Scientist: A lone histidine sits among the helices, strands and loops of this site on a bacterial luciferase-like domain-containing protein. The binder is a nanobody, and numbering is sequential along each chain.

The target: MELGLYTFGDIHPDPRTGATVSPAQRLREILERIRLAEQVGLDYVGIGEHHRPDYAISSPSTVIAAALAQTERITVGSAVTVLSTEDPVRVHQQFSTMDLLSGGRVELLAGRGSFIESYPLFGASLDDYDALFDEKIDLLLRLDAAERTTWSGRFRAPLDDALVLPRPLD

The starting nanobody: EVQLVESGGGLVQAGGSLGLSCSASGLPIYQYSVGWYRQAPGKQREFVARIRILFRSKYADTVKGRFTISRDNAKNTVYLQMNSLKPEDTAVYYCSSMDEDGTTYWGQGTLVTVSS

Predicted complex (target, then binder):
């Protein structure tokens, strides 16, 4: 059975002292927990994305990259990347880079987001909720299928025989 | 409600082939990884194969070169093509996926029996 751990990077006061855990401290604790998860034999850690003051992780790819660099065997993935408010080109580049650096220990789960704070933050409208995701997942899959992509859509600039690098592991 | 339903199991001779299907409902497979696992009687469940949203699929060493995982996003279905089957491949085969909240879903399993 594949055993996993899941984290949003929530911030709570220390129950013994009442002290609030800083984002810096919480992020270090998350990396320590991932190393421990590997040591005790878990197979997977999922990293959530939130754009709220009570969470430390709004950039799952950077936390995943740090975790992969400090581990040897465990798979670390996004659960989920809020793809609707990201650029699929950048997402593909980030995850391909992590694939290369980790020897294939990265995973991506894509979603629309459980919370909607990212939409105004990145200039997206909730009126486009379904259309954003449909377009962005389609482009993401096309970028993965081919080295060069020609594509146009509603929510970003078109691509004309564009070379999106790096390519992931063969 | 999320459901994963395996099908295609059965009895096959050693050296033969068999294709399994995992139909998903309530969970769009193009947003998540889907894996195949197997459990032989008296053994722990073990990893067989996983198809990722991006990048190459992953396989257990014991099945590399013999098994192929694939998907049809329009049918929301994942497949496991099993070739060059051995008696050691006899097991109940499960598909599994995880949602955005970290909930893991399992199918009910489909029995594969490989006779010598």
């Amino acid at each position: 059975m594949e055993l996993g751990l899941y984290t949003f990077g929530d911030i709570h006061p220390d129950p013994r002292t009442g002290a609030t855990v800083s984002p810096a401290q919480r992020l270090r604790e998350i990396l320590e927990r991932i190393r421990l998860a590997e040591q005790v034999g878990l197979d997977y850690v999922g990293i959530g994305e939130h754009h709220r003051p009570d969470y430390a992780i709004s950039s799952p790819s950077t936390v995943i990259a740090a975790a992969l660099a400090q581990t040897e065997r465990i798979t670390v993935g996004s659960a989920v990347t809020v793809l609707s408010t990201e650029d699929p080109v950048r997402v593909h580049q980030q995850f391909s880079t992590m694939d290369l650096l980790s020897g294939g220990r990265v995973e991506l789960l894509a979603g629309r987001g459980s919370f909607i704070e990212s939409y105004p933050l990145f200039g997206a409208s909730l009126d486009d909720y379904d259309a954003l995701f449909d377009e962005k997942i389609d482009l993401l899959l096309r970028l993965d299928a081919a080295e060069r992509t020609t594509w146009s859509g509603r929510f970003r600039a078109p691509l004309d025989d564009a070379l999106v690098l790096p390519r992931p592991l063969d | 409600e999320v459901q994963l339903v395996e099908s295609g199991g059965g009895l096959v001779q050693a050296g033969g082939s068999l294709g399994l299907s995992c139909s998903a409902s309530g969970l769009p497979i193009y947003q998540y990884s889907v894996g195949w696992y197997r459990q032989a009687p008296g053994k722990q469940r073990e990893f067989v194969a996983r198809i990722r949203i991006l990048f190459r699929s992953k396989y257990a060493d014991t099945v590399k070169g013999r098994f192929t995982i694939s998907r049809d996003n329009a049918k929301n279905t994942v497949y496991l093509q099993m070739n060059s089957l051995k008696p050691e491949d006899t097991a109940v085969y499960y598909c599994s996926s995880m949602d955005e909240d970290g909930t893991t879903y399992w199918g009910q399993g489909t029995l594969v029996t490989v006779s010598s």

How do they meet?

Colleague: All structures and binding effects here are inferred by computation, not observed. The binder's CDR2 loop lays I53, L54 and F55 against target residues including that histidine, H92, along with F95, L108 and L140. Binder R50 and R52 pair with nearby acids, while CDR1 reaches target F133 and I137. Each trial is compared with the parent sequence, the best design so far.

Scientist: What does E100D do in CDR3?

Colleague: Predicted binding is reduced. The glutamate only grazes target Y6, A79, V80 and S114, and the shorter aspartate settles against V80. Elsewhere, binder Q31 loses its hydrogen bond to the target's A110 backbone and R52 its salt bridge to target D99, which may account for the cost.

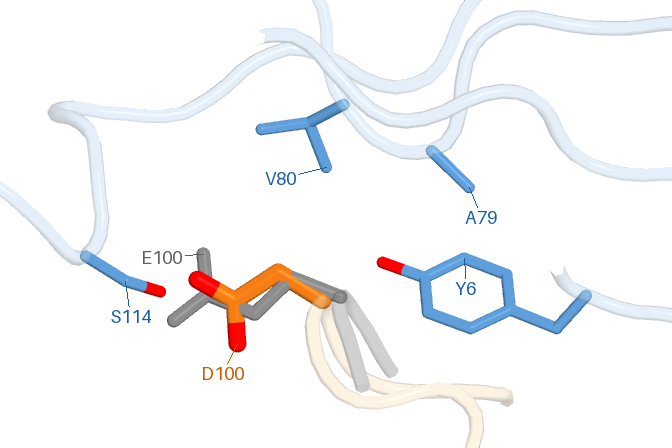
E100D near target Y6, A79, V80 and S114, with the old side chain gray, the new one orange and target residues blue. These views use one predicted model apiece and draw its polar contacts as dashes; the text follows the consensus of the predictions, so the two can differ.

Scientist: And Q31Y, in CDR1?

Colleague: The modelled interaction gets weaker. Tyrosine keeps the contact with target F133 and adds I137, but gives up glutamine's hydrogen bond to the A110 backbone. Binder Y30 leaves I137, so the two rings may compete for that surface. Binder R52 also loses its links to target D99 and G104.

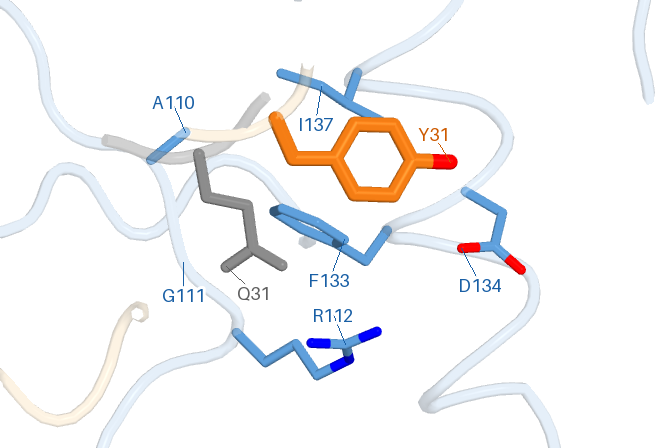
Q31Y with target A110, F133, D134 and I137.

Scientist: What about I53Y, in CDR2?

Colleague: Predicted binding is greatly reduced. Isoleucine rests on target strand residues L108 and L109, and tyrosine extends to A110, I137 and L141 as well. However, binder Q31 loses its bond to target A110, and R56 leaves target L169. The ring may be too bulky to fit without shifting its neighbours.

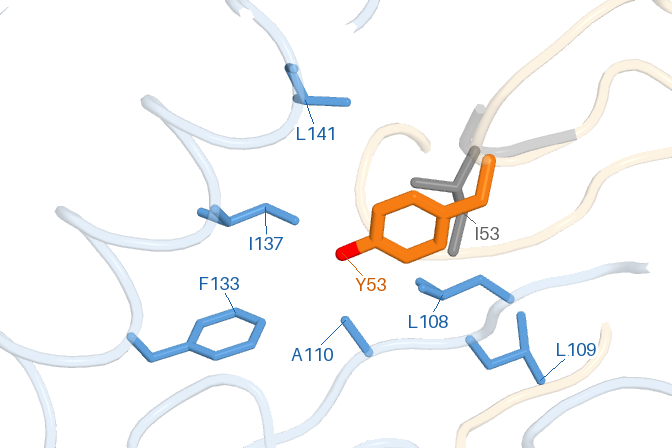
I53Y among target L108, L109, I137 and L141.

Scientist: How do R52N, L54K and R56A fare together in CDR2?

Colleague: The modelled interaction gets much weaker. In the parent sequence, R52 pairs with target D99 and bonds to the G104 and V106 backbones, L54 lies against target H92, L140 and D144, and R56 holds target L169 and D170. The mutant cannot be placed reliably, so its contacts are unknown. Removing the arginines or charging a partly greasy contact could each hurt.

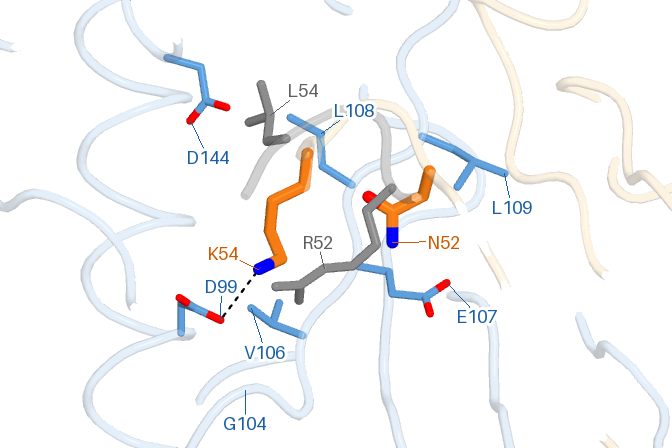
R52N and L54K with target D99, V106, E107 and D144.

Scientist: What happens with G102L, in CDR3?

Colleague: Predicted binding is improved, and this becomes the parent sequence. Glycine hardly reaches target Y6, whereas leucine nestles against Y6, F8 and A79. Covering that hydrophobic patch is the likely gain. The interface also adjusts: binder Y30 moves to target L141, Q31 trades target A110 for I137, and R52 switches its salt bridge from target D99 to E107.

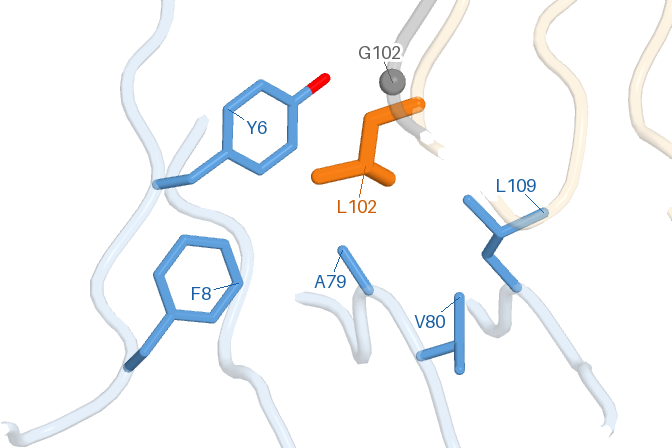
G102L near target Y6, F8 and A79, with the old binder laid onto the new pose.

Scientist: What does E100I do in that background?

Colleague: It makes the modelled interaction much weaker. In this parent sequence, E100 lies along target G111 and R112, forming a salt bridge with the arginine and a hydrogen bond to its backbone. Isoleucine's side chain can make neither, and its contact with target V80 appears a poor substitute.

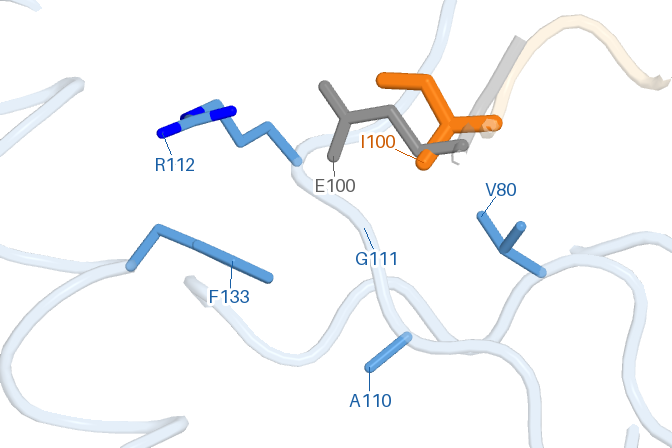
E100I beside target V80, G111 and R112.

Scientist: And Y30R in CDR1, with I53L and F55G in CDR2?

Colleague: Together they reduce predicted binding. R30 keeps target L141 and gains a salt bridge to D138, while position 53 shifts from target L108 to I137. Glycine gives up the phenylalanine's packing against target F95, S96, D99 and P168, and the backbone hydrogen bond to D144 goes too. That vacancy is a plausible cause, though the trial does not isolate it.

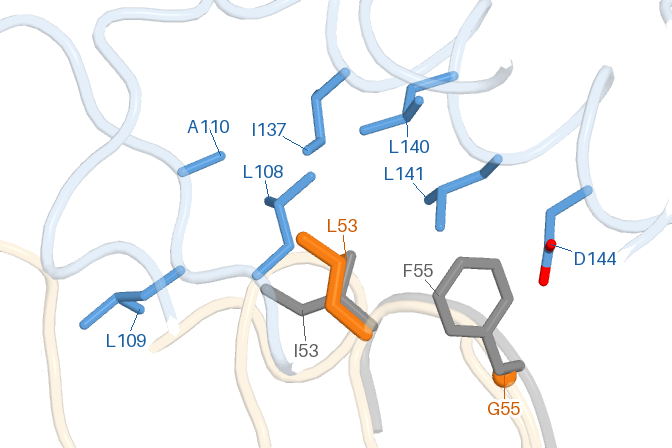
I53L and F55G with target L108, I137, L141 and D144.

Scientist: How does L102W compare with the parent sequence?

Colleague: Predicted binding is sharply reduced. Tryptophan meets target Y6, F8 and A79 just as leucine does, and adds a hydrogen bond to the A79 backbone. Yet binder Q31, L54 and E100 lose packing against target I137, L108 and R112, respectively. Accommodating the large ring may unsettle the rest of the interface.

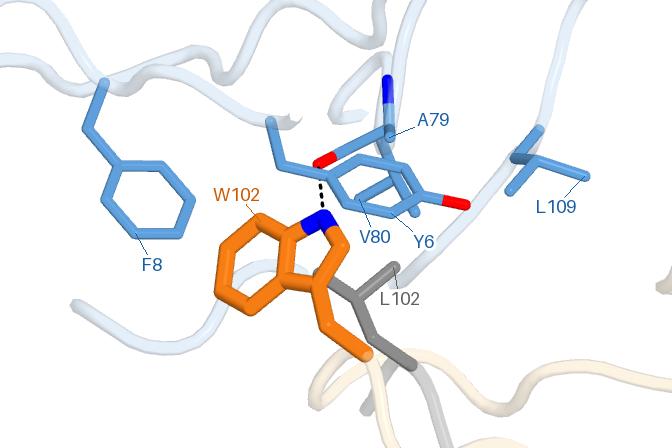
L102W beside target Y6, F8 and A79.

Scientist: What about Q31Y, R52V and L102I, one in each loop?

Colleague: The modelled interaction gets weaker. Y31 adds target F133 and a hydrogen bond to D134 to the existing I137 contact. Valine, short and uncharged, loses arginine's salt bridge to target E107 and its bond to the V106 backbone. I102 keeps target Y6 and A79 but misses F8. Either of these two mutations could outweigh the tyrosine's new contacts.

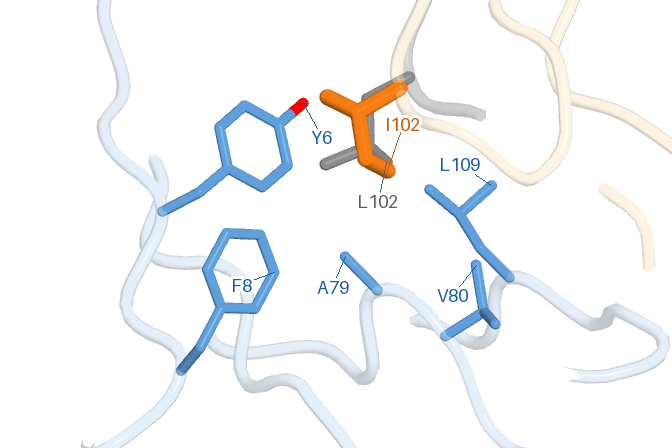
L102I with target Y6, F8, A79 and V80.

Scientist: And the binder mutations Y32S, F55H and D99G?

Colleague: Predicted binding is essentially unchanged, so the parent sequence stays. Serine still contacts target L109, which binder position 99 only brushes before and after. Histidine preserves the packing against target F95, D99 and P168 and the backbone bond to D144, and it hydrogen-bonds to S96. A smaller, polar ring seems tolerable here, although gains and losses could be cancelling.

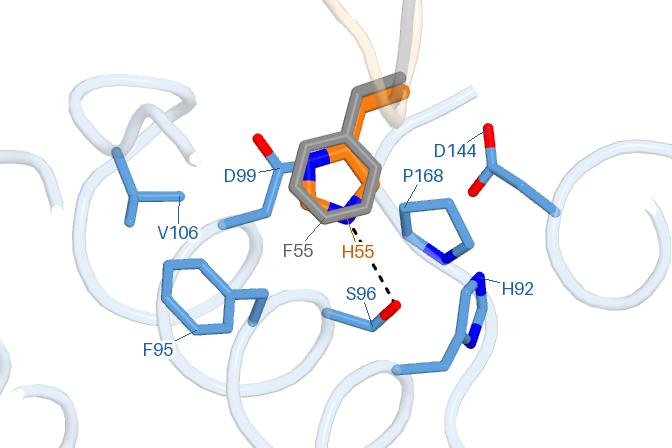
F55H among target F95, S96, D99 and P168.

Scientist: What comes of E100W?

Colleague: A much weaker modelled interaction. Tryptophan merely skims target V80, and glutamate's contacts with G111 and R112 vanish. As with isoleucine, hydrophobic bulk apparently cannot replace an acid facing that arginine.

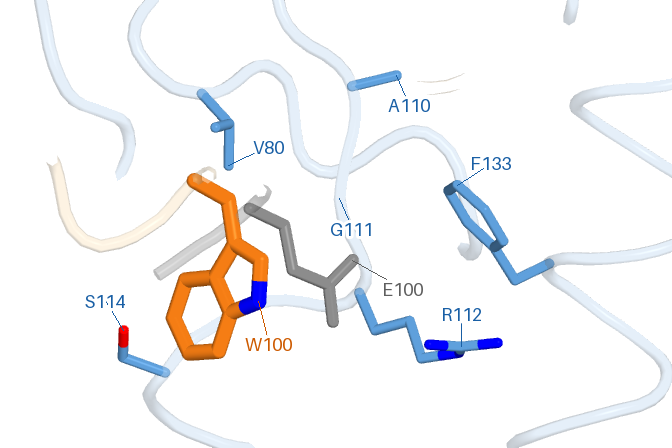
E100W near target V80, G111 and R112.

Scientist: How about Y30S, Q31Y and I53L together?

Colleague: The modelled interaction gets stronger, and all three enter the parent sequence. Serine largely withdraws from target L141, while position 53 moves from target L108 onto I137 and L141. Y31 keeps target I137, adds F133 and hydrogen-bonds to D134, suiting a helix with both greasy and acidic residues. Since Q31Y alone is unfavorable in the starting design, context seems to matter. Perhaps the small serine makes room, but no single mutation can take the credit.

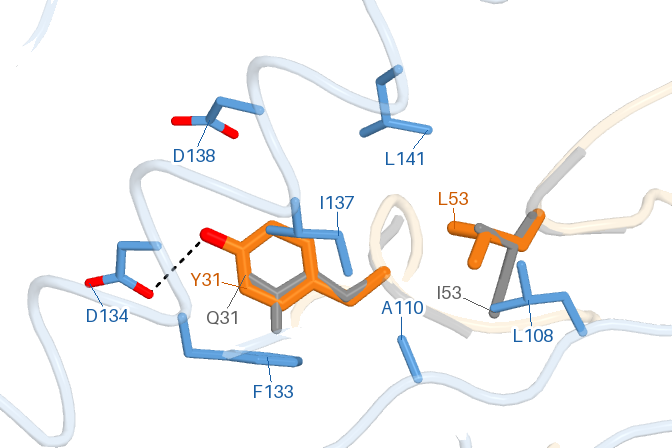
Q31Y and I53L with target F133, D134, I137 and L141.

Scientist: What do Y31T, R56H and L102F do?

Colleague: They greatly reduce predicted binding. Threonine stays against target F133 and I137 but lacks the bond to D134. Histidine keeps target D170 while losing arginine's salt bridge to D99 and contact with L169. Phenylalanine meets target Y6, F8 and A79, as leucine does. The lost polar links may matter, as may aromatic bulk at binder position 102.

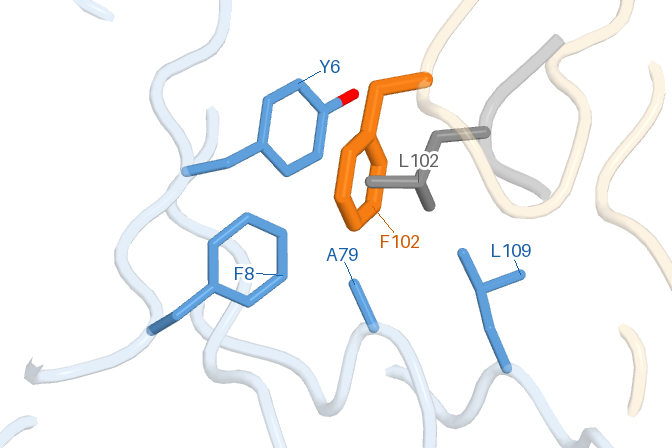
L102F beside target Y6, F8, A79 and L109.

Scientist: And the reversal L53I on its own?

Colleague: Predicted binding is about the same, and leucine is retained. Isoleucine keeps target I137 and exchanges L141 for L108. Either aliphatic shape seems to fit between strand and helix, suggesting that the earlier gain owes more to the CDR1 mutations.

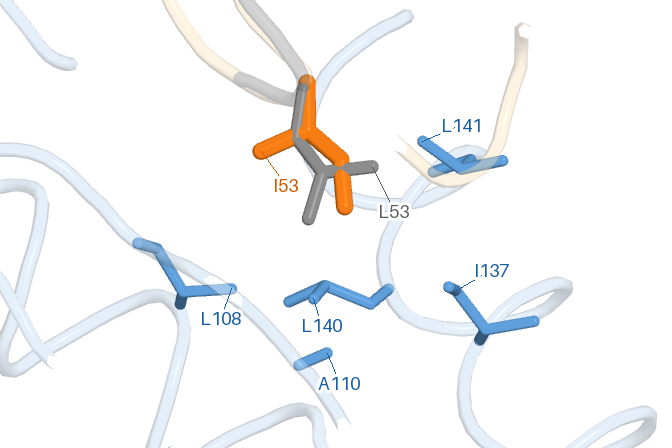
L53I among target L108, I137 and L141.

Scientist: What does E100R give?

Colleague: The modelled interaction weakens. Arginine still lies along target G111 and R112, but the salt bridge and backbone hydrogen bond are gone, and its positive charge sits close to R112's. The retained packing may explain why the penalty is milder than for isoleucine or tryptophan, though the parent sequence differs.

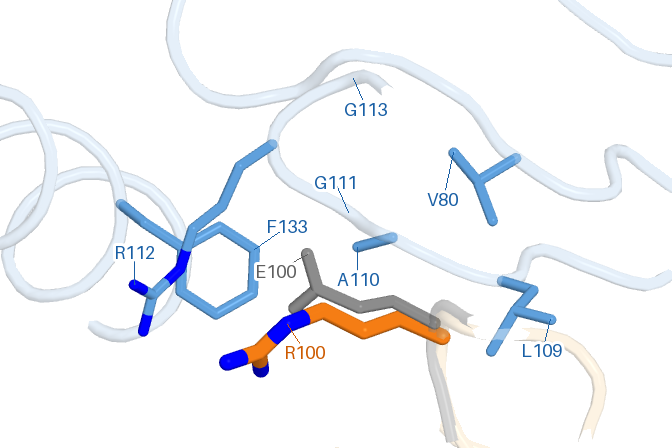
E100R beside target G111, R112 and G113.

Scientist: What about M98I, also in CDR3?

Colleague: It leaves predicted binding effectively unchanged, and methionine stays. Methionine rests against target Y6 and L109, which the shorter, branched isoleucine scarcely reaches. That packing apparently contributes little.

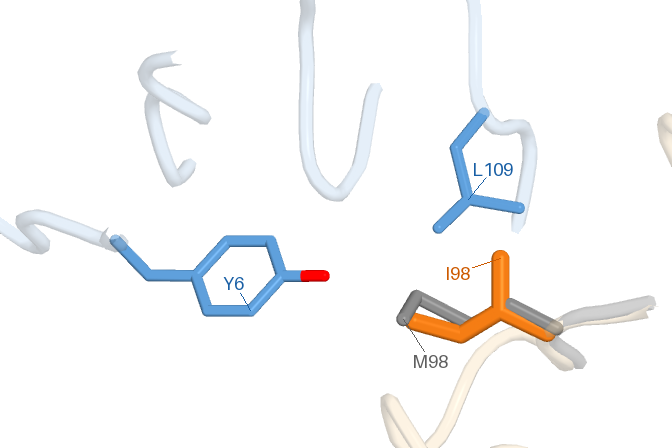
M98I with target Y6 and L109.

Scientist: And Y32H with L54F and F55W?

Colleague: Predicted binding is reduced. Histidine mostly loses tyrosine's contact with target L109, while F54 retains leucine's contacts with target H92, L140 and D144. W55 reaches target V106, E107 and L108 and hydrogen-bonds to D99, but gives up S96, P168 and the backbone bond to D144. Binder Y31 also loses its bond to target D134. The larger rings may displace the loops, though the individual effects cannot be separated.

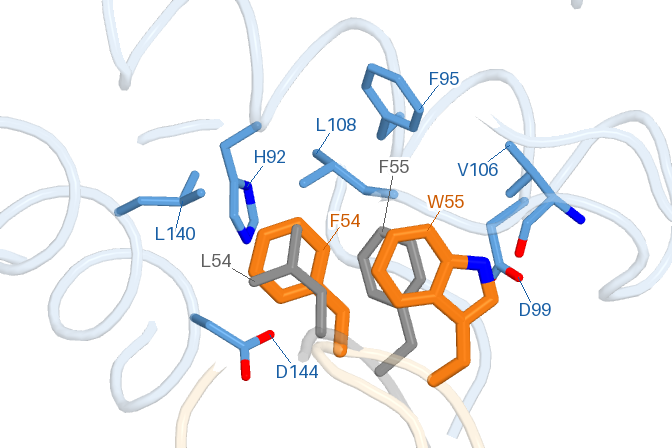
L54F and F55W with target H92, F95, D99 and D144.

Scientist: Which design comes out best overall?

Colleague: The one carrying Y30S, Q31Y, I53L and G102L. Its predicted binding is greatly improved over the start, and its interface is modelled with confidence.

Its sequence: EVQLVESGGGLVQAGGSLGLSCSASGLPISYYSVGWYRQAPGKQREFVARIRLLFRSKYADTVKGRFTISRDNAKNTVYLQMNSLKPEDTAVYYCSSMDEDLTTYWGQGTLVTVSS

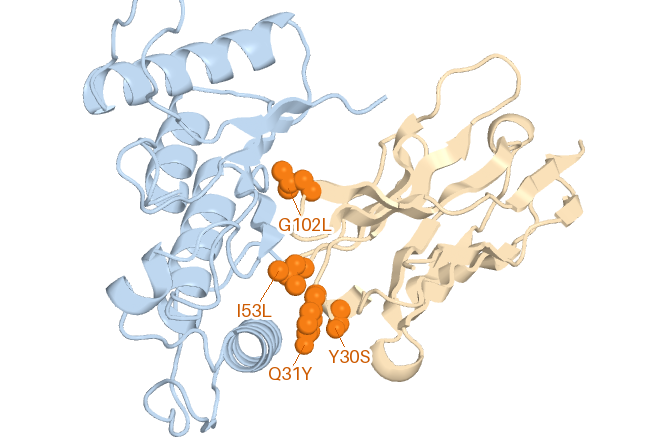
The whole final complex, with the target pale blue, the binder pale orange and side chains that differ from the start as orange spheres.

Scientist: So what does this target want from a binder?

Colleague: The predictions most clearly favor leucine at binder position 102, over target Y6, F8 and A79, and glutamate at 100, facing target R112. At binder position 53, they accept leucine or isoleucine against target I137.

Evidence from combined mutations is less direct. It favors tyrosine at 31 for target F133, D134 and I137, alongside a small residue at binder position 30. In CDR2, it supports leucine at 54, a modest ring such as phenylalanine or histidine at 55, and arginines at 52 and 56 for target E107 and D99.

The predictions disfavor shortening, removing or reversing the acid at binder position 100, placing large aromatics at 53 or 102, and combinations that strip CDR2 of its arginines or its ring. They favor matched charge and moderate hydrophobic size over bulk that adds local contacts at the expense of others.